Designing a minibinder against an FeS cluster biogenesis protein

The target is an FeS cluster biogenesis domain-containing protein from Paenibacillus.

Target sequence: MKINVEPAVAQWYIDEMGLKHGDQLHIFVRLGGCGSVQPGMSLGITKEPSEAPRLKQVSEGIEFYMLEDQLWYLENKSLSLQFNEKEEGVGFYVS

Starting binder: DEFEKFKKKIRSINAKLVKKFKDIRDGKAKELSQEMVDLMLEMIKTIEEYEKKYPIPETFLKYESPNMEKKFEEVSKTFGLLDQYKEKLKNN

Every structure and binding outcome described here is computed, not measured.

Does Lys7Arg, in the binder's first helix, make a better or a worse binder? A better one, by prediction. Lys7 only grazes the target's Thr46 and Lys47, whereas Arg7 hydrogen-bonds to Thr46, perhaps because its broad guanidinium group offers more ways to reach a partner. Elsewhere, binder Thr78 settles against target Gly40, and binder Arg11 leaves target Thr46. This design becomes the current lead.

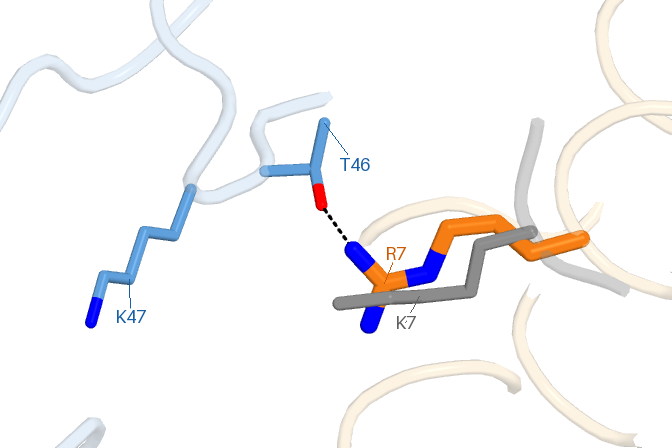
Lys7Arg beside target Thr46 and Lys47, with the old side chain in gray, the new one in orange and target residues in blue. The close-ups each come from a single predicted structure, whose polar contacts are dashed; the description keeps to bonds found in a majority of the models.

Suppose Asn67Ser were present. Would the current lead become a poorer binder? No, it is predicted to be about as good as before. In a binder loop, Asn67 hydrogen-bonds to the backbone of target Leu31, while the shorter serine makes no lasting contact. That bond appears dispensable here. The substitution is not kept.

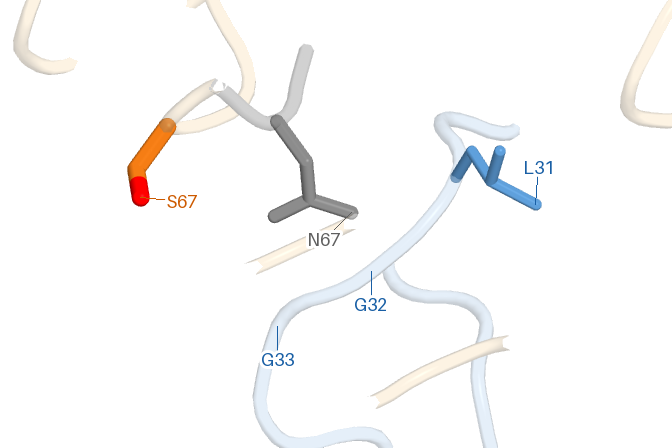
Asn67Ser with target Leu31, Gly32 and Gly33.

What's the binding verdict on Tyr50Phe? Indifferent: no real change is predicted. This position in the second helix has no stable contact with the target, with or without the ring's hydroxyl, so the current lead stays as it is.

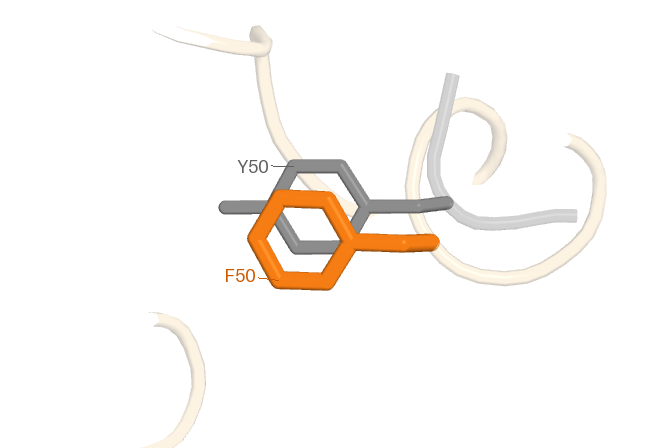
Tyr50Phe, with no target residue near enough to be drawn.

Is the binder better or worse with Val18Met? Far worse, as modelled. In the first helix, Val18 nestles against the target's Val29, Arg30, Leu31 and Trp72. Methionine reaches target Met41 but gives up Arg30 and Trp72, and the binder's Leu17 and Phe21 both come away from target Leu31. The longer chain probably disturbs a close fit that suits compact valine. Val18 stays.

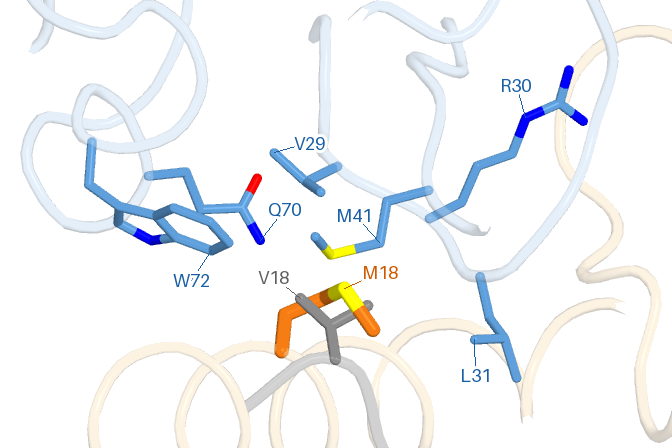
Val18Met among target Val29, Arg30, Leu31, Met41, Gln70 and Trp72.

Suppose the binder carried Glu42Gln, Thr46Glu, Tyr63Phe and Gln84Asp. Would it bind more poorly? No, predicted binding is about the same. Binder positions 42, 46 and 84 make no sustained contact before or after. In the third helix, Phe63 loses tyrosine's hydrogen bond to target Glu16, but still lies against the target's Trp12, Glu16, Met17 and Ile45, adds Tyr13, and keeps the backbone-to-backbone hydrogen bond with Ile45. The ring seems to matter more than its hydroxyl. None of these substitutions is carried forward.

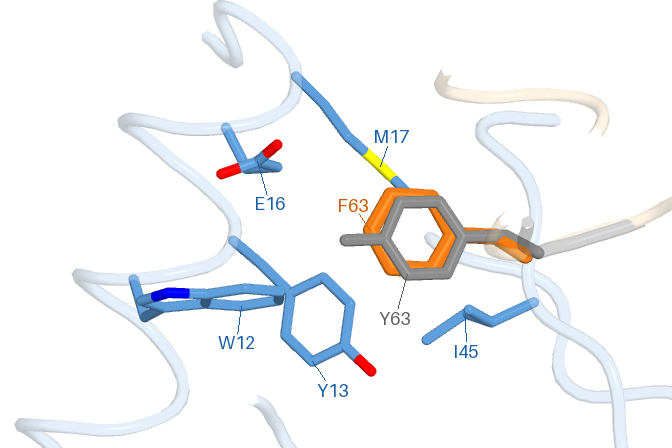
Tyr63Phe with target Trp12, Tyr13, Glu16, Met17 and Ile45.

What's the verdict on Leu17Phe, Arg25Glu, Tyr63Leu and Pro66Tyr together? Unfavorable: much weaker predicted binding, in a different pose. Binder position 17 loses target Leu31, position 25 loses target Gln38 and Trp72, and position 63 loses its whole patch, including the backbone bond to target Ile45. Binder Tyr66 merely brushes target Gln70. Reversing a charge and removing an aromatic ring could each hurt, but this round cannot separate the causes. The current lead stands.

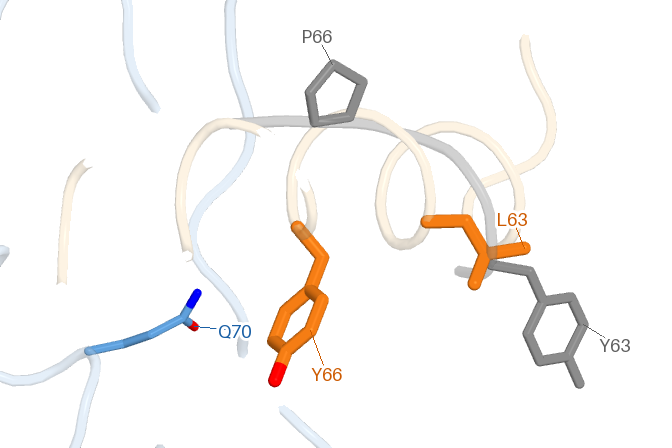
Tyr63Leu and Pro66Tyr with target Gln70, the old binder overlaid on the new pose.

Do Leu17Phe, Phe21Tyr, Arg25Tyr and Leu61Ile make a better or a worse binder? A worse one, the prediction says. Binder Phe17 still rests on target Leu31, but Tyr21 lies on target Met41 instead. Binder Tyr25 stays against target Trp72 and hydrogen-bonds to Glu75 in place of Gln38, while position 61 still only skims target Arg30. Binder Val18 also loses target Arg30 and Leu31, so looser packing around Leu31 may be the cost, though no single substitution can be blamed. The set is dropped.

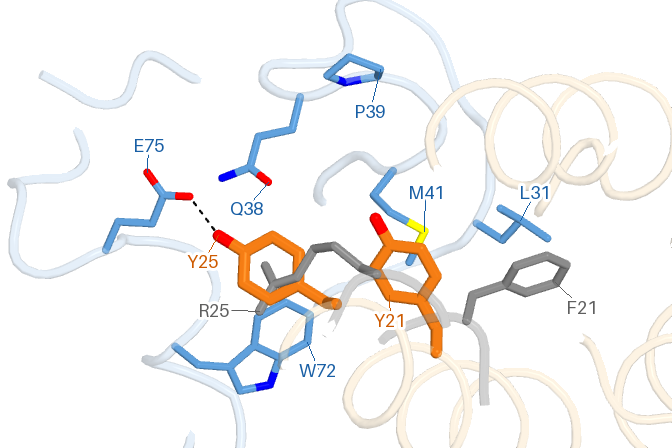
Arg25Tyr and Phe21Tyr with target Leu31, Gln38, Pro39, Met41, Trp72 and Glu75.

If Pro66Ile were present, would binding suffer? No, it is expected to stay comparable. This loop proline hardly meets target Leu31, and isoleucine finds no steady partner, so the position seems to add little to the interface. Pro66 remains.

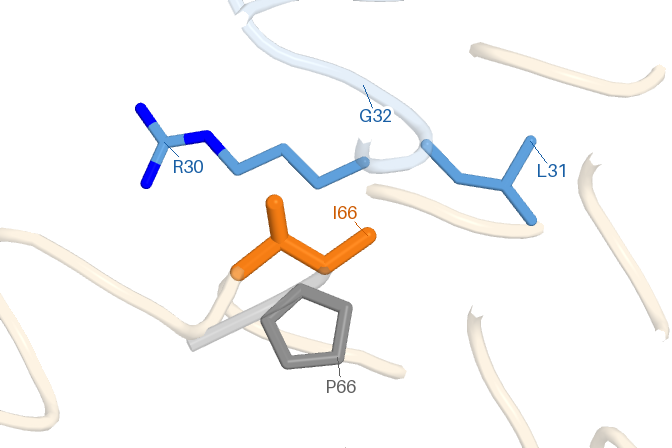
Pro66Ile near target Arg30, Leu31 and Gly32.

How does the verdict fall on Ala15Leu, Tyr63Phe, Ser65Asn and Asn67Ser? Favorable: stronger predicted binding. Binder Leu15 lightly touches target Gln70, and Phe63 again gives up the hydrogen bond to target Glu16 while adding contact with Tyr13. Loop positions 65 and 67 lose their hydrogen bonds to target Arg30 and Leu31. Meanwhile, binder Lys62 forms a salt bridge with target Glu16, and binder Lys71 leans on target Leu31. Tyr63Phe and Asn67Ser each appeared in a neutral round, which hints at the other substitutions or the combination, but the contacts do not settle it. All four enter the current lead.

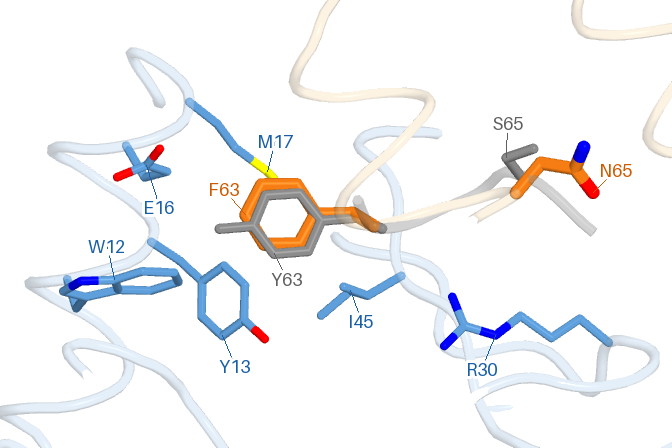
Tyr63Phe and Ser65Asn with target Trp12, Tyr13, Glu16, Met17, Arg30 and Ile45.

Would you expect a better or a worse binder from Arg11Ser, Lys22Val, Lys71Phe and Phe79Val? A far worse one is predicted. In the first helix, Arg11 hydrogen-bonds to target His26, lies against Phe28 and forms a salt bridge with Glu48, and serine does none of this. Binder Val22 and Phe71 keep the contacts with target Trp72 and Leu31, respectively, while position 79 loses only faint ones. In addition, binder Arg25 leaves target Trp72, and binder Phe72 and Val75 leave target Leu31. Losing Arg11 is a plausible cause, though it is not isolated here. Nothing is kept.

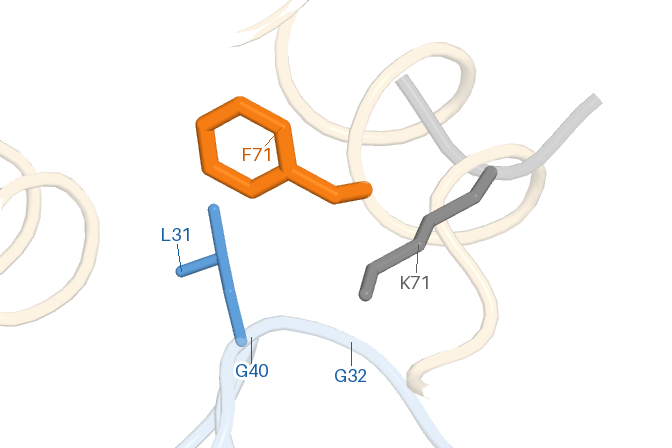
Lys71Phe with target Leu31, Gly32 and Gly40, the old binder overlaid on the new pose.

Suppose Arg11Glu were the only change. Would the binder be poorer? Yes, far poorer by prediction. The contacts with target His26 and Phe28 vanish, and the salt bridge gives way to a negative charge close to the target's negative Glu48. Binder Lys71 also slips off target Leu31. Lost contacts and charge repulsion probably act together, and Arg11 is retained.

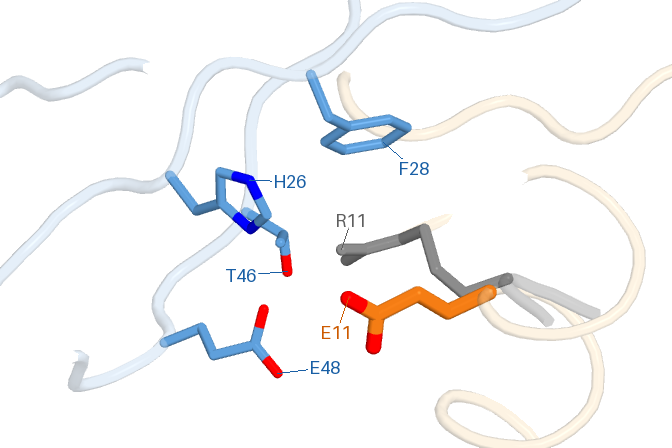
Arg11Glu with target His26, Phe28, Thr46 and Glu48.

What's the binding verdict on Arg25Glu alone? Unfavorable: weaker computed binding. Further along the first helix, Arg25 hydrogen-bonds to target Gln38 and rests against Trp72. Glutamate barely reaches Gln38, and binder Lys71 again loses target Leu31. A long, positive side chain likely suits the electron-rich tryptophan ring better than a shorter, negative one. The current lead keeps Arg25.

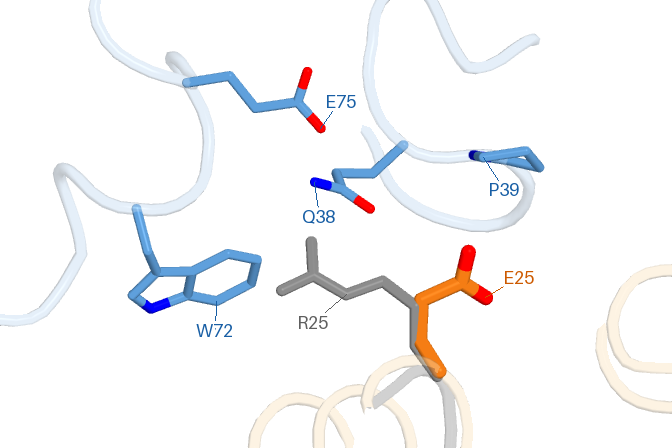
Arg25Glu with target Gln38, Pro39, Trp72 and Glu75.

Do Arg11Thr, Val18Asp, Arg25Ser and Phe79Tyr leave the binder better or worse? Far worse in the prediction, which cannot place it reliably on the target. New contacts therefore cannot be read. The set removes the arginines that engage target Glu48 and Gln38 and puts a charge where valine fits against target Leu31 and Trp72. Any of these could contribute, and the variant is set aside.

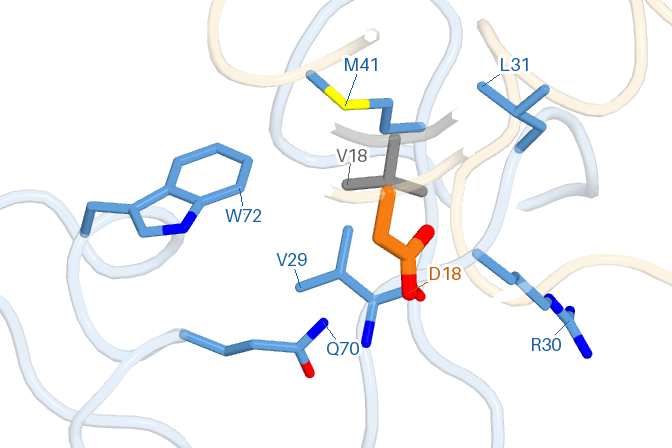
Val18Asp with target Val29, Arg30, Leu31, Met41, Gln70 and Trp72, the variant overlaid on the earlier design's pose.

Suppose Lys71Glu were present. Would this be a poorer binder? No, a better one, as modelled. In the fourth helix, Lys71 simply leans on target Leu31, whereas Glu71 forms a salt bridge with target Arg30 and hydrogen-bonds to the backbone of Gly33. In the nearby binder loop, the backbone of Asn65 now bonds to target Arg30, and Ser67 to the backbone of target Leu31. The acid seems to complement the target's arginine and may help seat the loop. Glu71 joins the current lead.

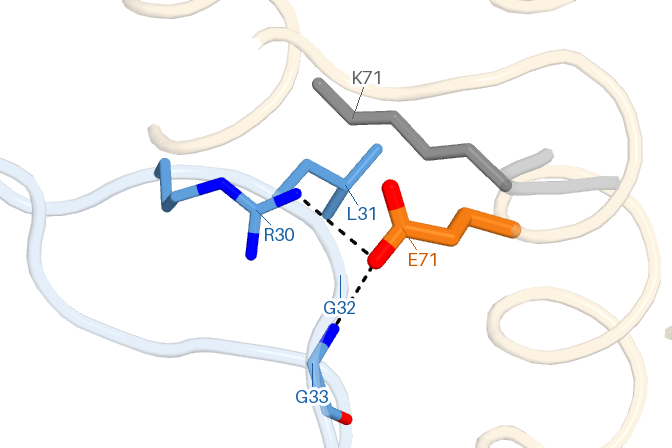
Lys71Glu with target Arg30, Leu31, Gly32 and Gly33.

What's the verdict on Arg11Gly, Lys22Glu, Glu64Ser and Glu71Asp? Unfavorable: much weaker predicted binding, with no trustworthy bound arrangement. All four original residues touch the target: Arg11 at His26, Phe28 and Glu48, Lys22 at Trp72, Glu64 at Phe28 and Thr46, and Glu71 at Arg30 and Gly33. Shorter side chains and a reversed charge may undo these contacts, and glycine can weaken a helix, but their shares are unknown. The current lead is unchanged.

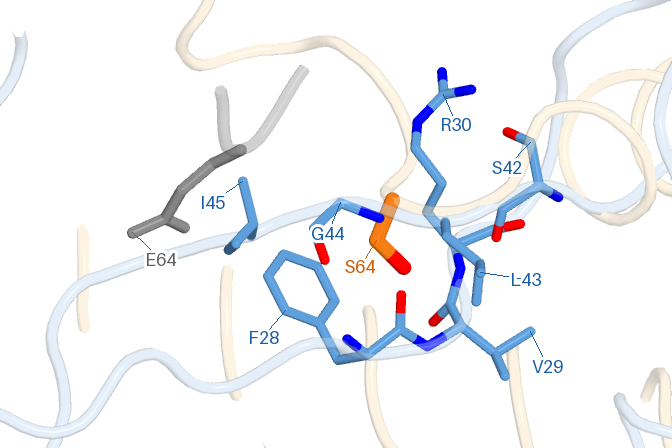
Glu64Ser with target Phe28 to Arg30 and Ser42 to Ile45, the variant overlaid on the earlier design's pose.

Does Asn65Ser, which restores the starting residue, make a better or a worse binder? Neither; predicted binding stays comparable. Both residues sit against target Arg30 and hydrogen-bond to it through their own backbone, which may be why either small polar side chain serves. Asn65 stays.

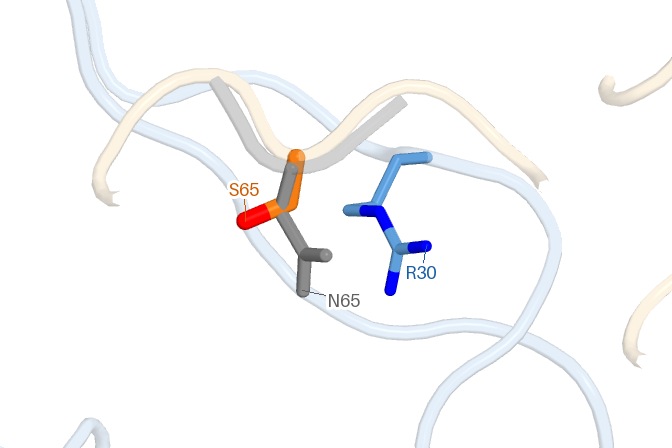
Asn65Ser beside target Arg30.

Suppose Asn65Phe were there instead. Would binding be poorer? Yes, it is predicted to be. The ring lies against target Phe28 and Arg30, and binder Glu64 and Pro66 pick up contacts with that arginine. However, position 65 loses its backbone hydrogen bond, binder Ser67 loses its bond to target Leu31, and binder Glu71 loses its salt bridge. The added bulk apparently disrupts a polar network worth more than the new contacts, and the substitution is not adopted.

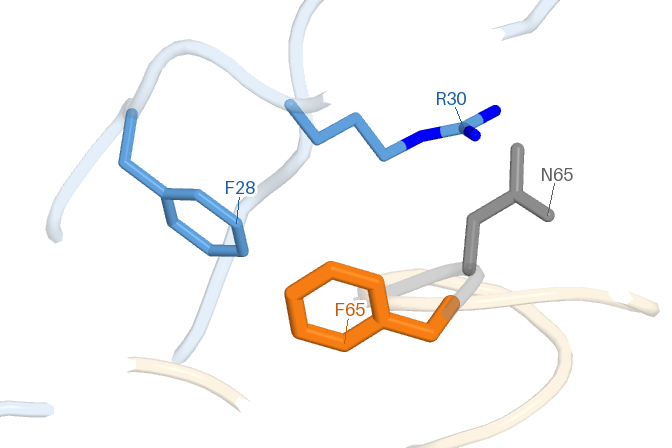
Asn65Phe with target Phe28 and Arg30.

What's the binding verdict on Glu64His? Unfavorable: far weaker predicted binding. At this position in the third helix, histidine still touches target Phe28 and Thr46, but glutamate's hydrogen bond to Thr46 is gone. A flexible carboxylate probably accepts that bond more readily, although this loss alone may not explain so large a drop. Glu64 is retained.

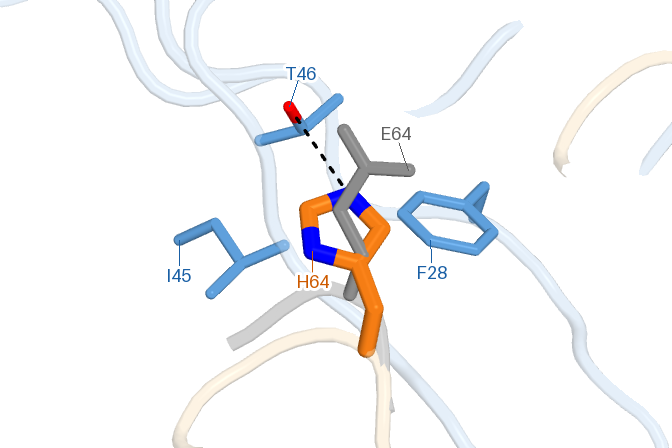
Glu64His with target Phe28, Ile45 and Thr46.

The best design overall carries Lys7Arg, Ala15Leu, Tyr63Phe, Ser65Asn, Asn67Ser and Lys71Glu. It is predicted to bind far better than the starting binder, with a confidently modelled interface.

Final binder: DEFEKFRKKIRSINLKLVKKFKDIRDGKAKELSQEMVDLMLEMIKTIEEYEKKYPIPETFLKFENPSMEKEFEEVSKTFGLLDQYKEKLKNN

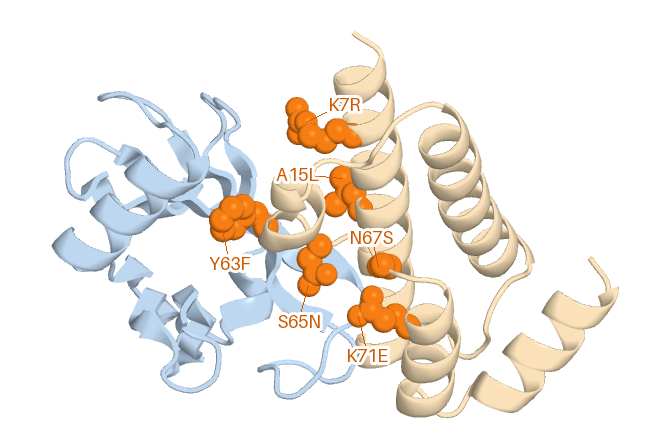
The whole final complex, with the target in pale blue, the binder in pale orange and side chains that differ from the start as orange spheres.

Against this target, the predictions favor a first helix with arginines at positions 7, 11 and 25. Arg11 engages the target's His26, Phe28 and Glu48, Arg7 also pairs with Glu48 in the final design, and Arg25 meets the target's Gln38 and Trp72. They also favor compact valine at position 18, which surrounds target Leu31 together with binder Leu17, Phe21, Phe72 and Val75. Binder Asn14 bonds to the target backbone there, though it was never varied.

Further along the binder, the predictions favor an aromatic ring at position 63, with or without a hydroxyl, glutamate at 64 for target Thr46, a small polar residue at 65, and glutamate at 71 for target Arg30. Positions 50, 66 and 67 tolerate the single substitutions tried. The changes to avoid, by these predictions, are acids at binder positions 11 and 25, methionine at 18, histidine at 64 and a bulky ring at 65.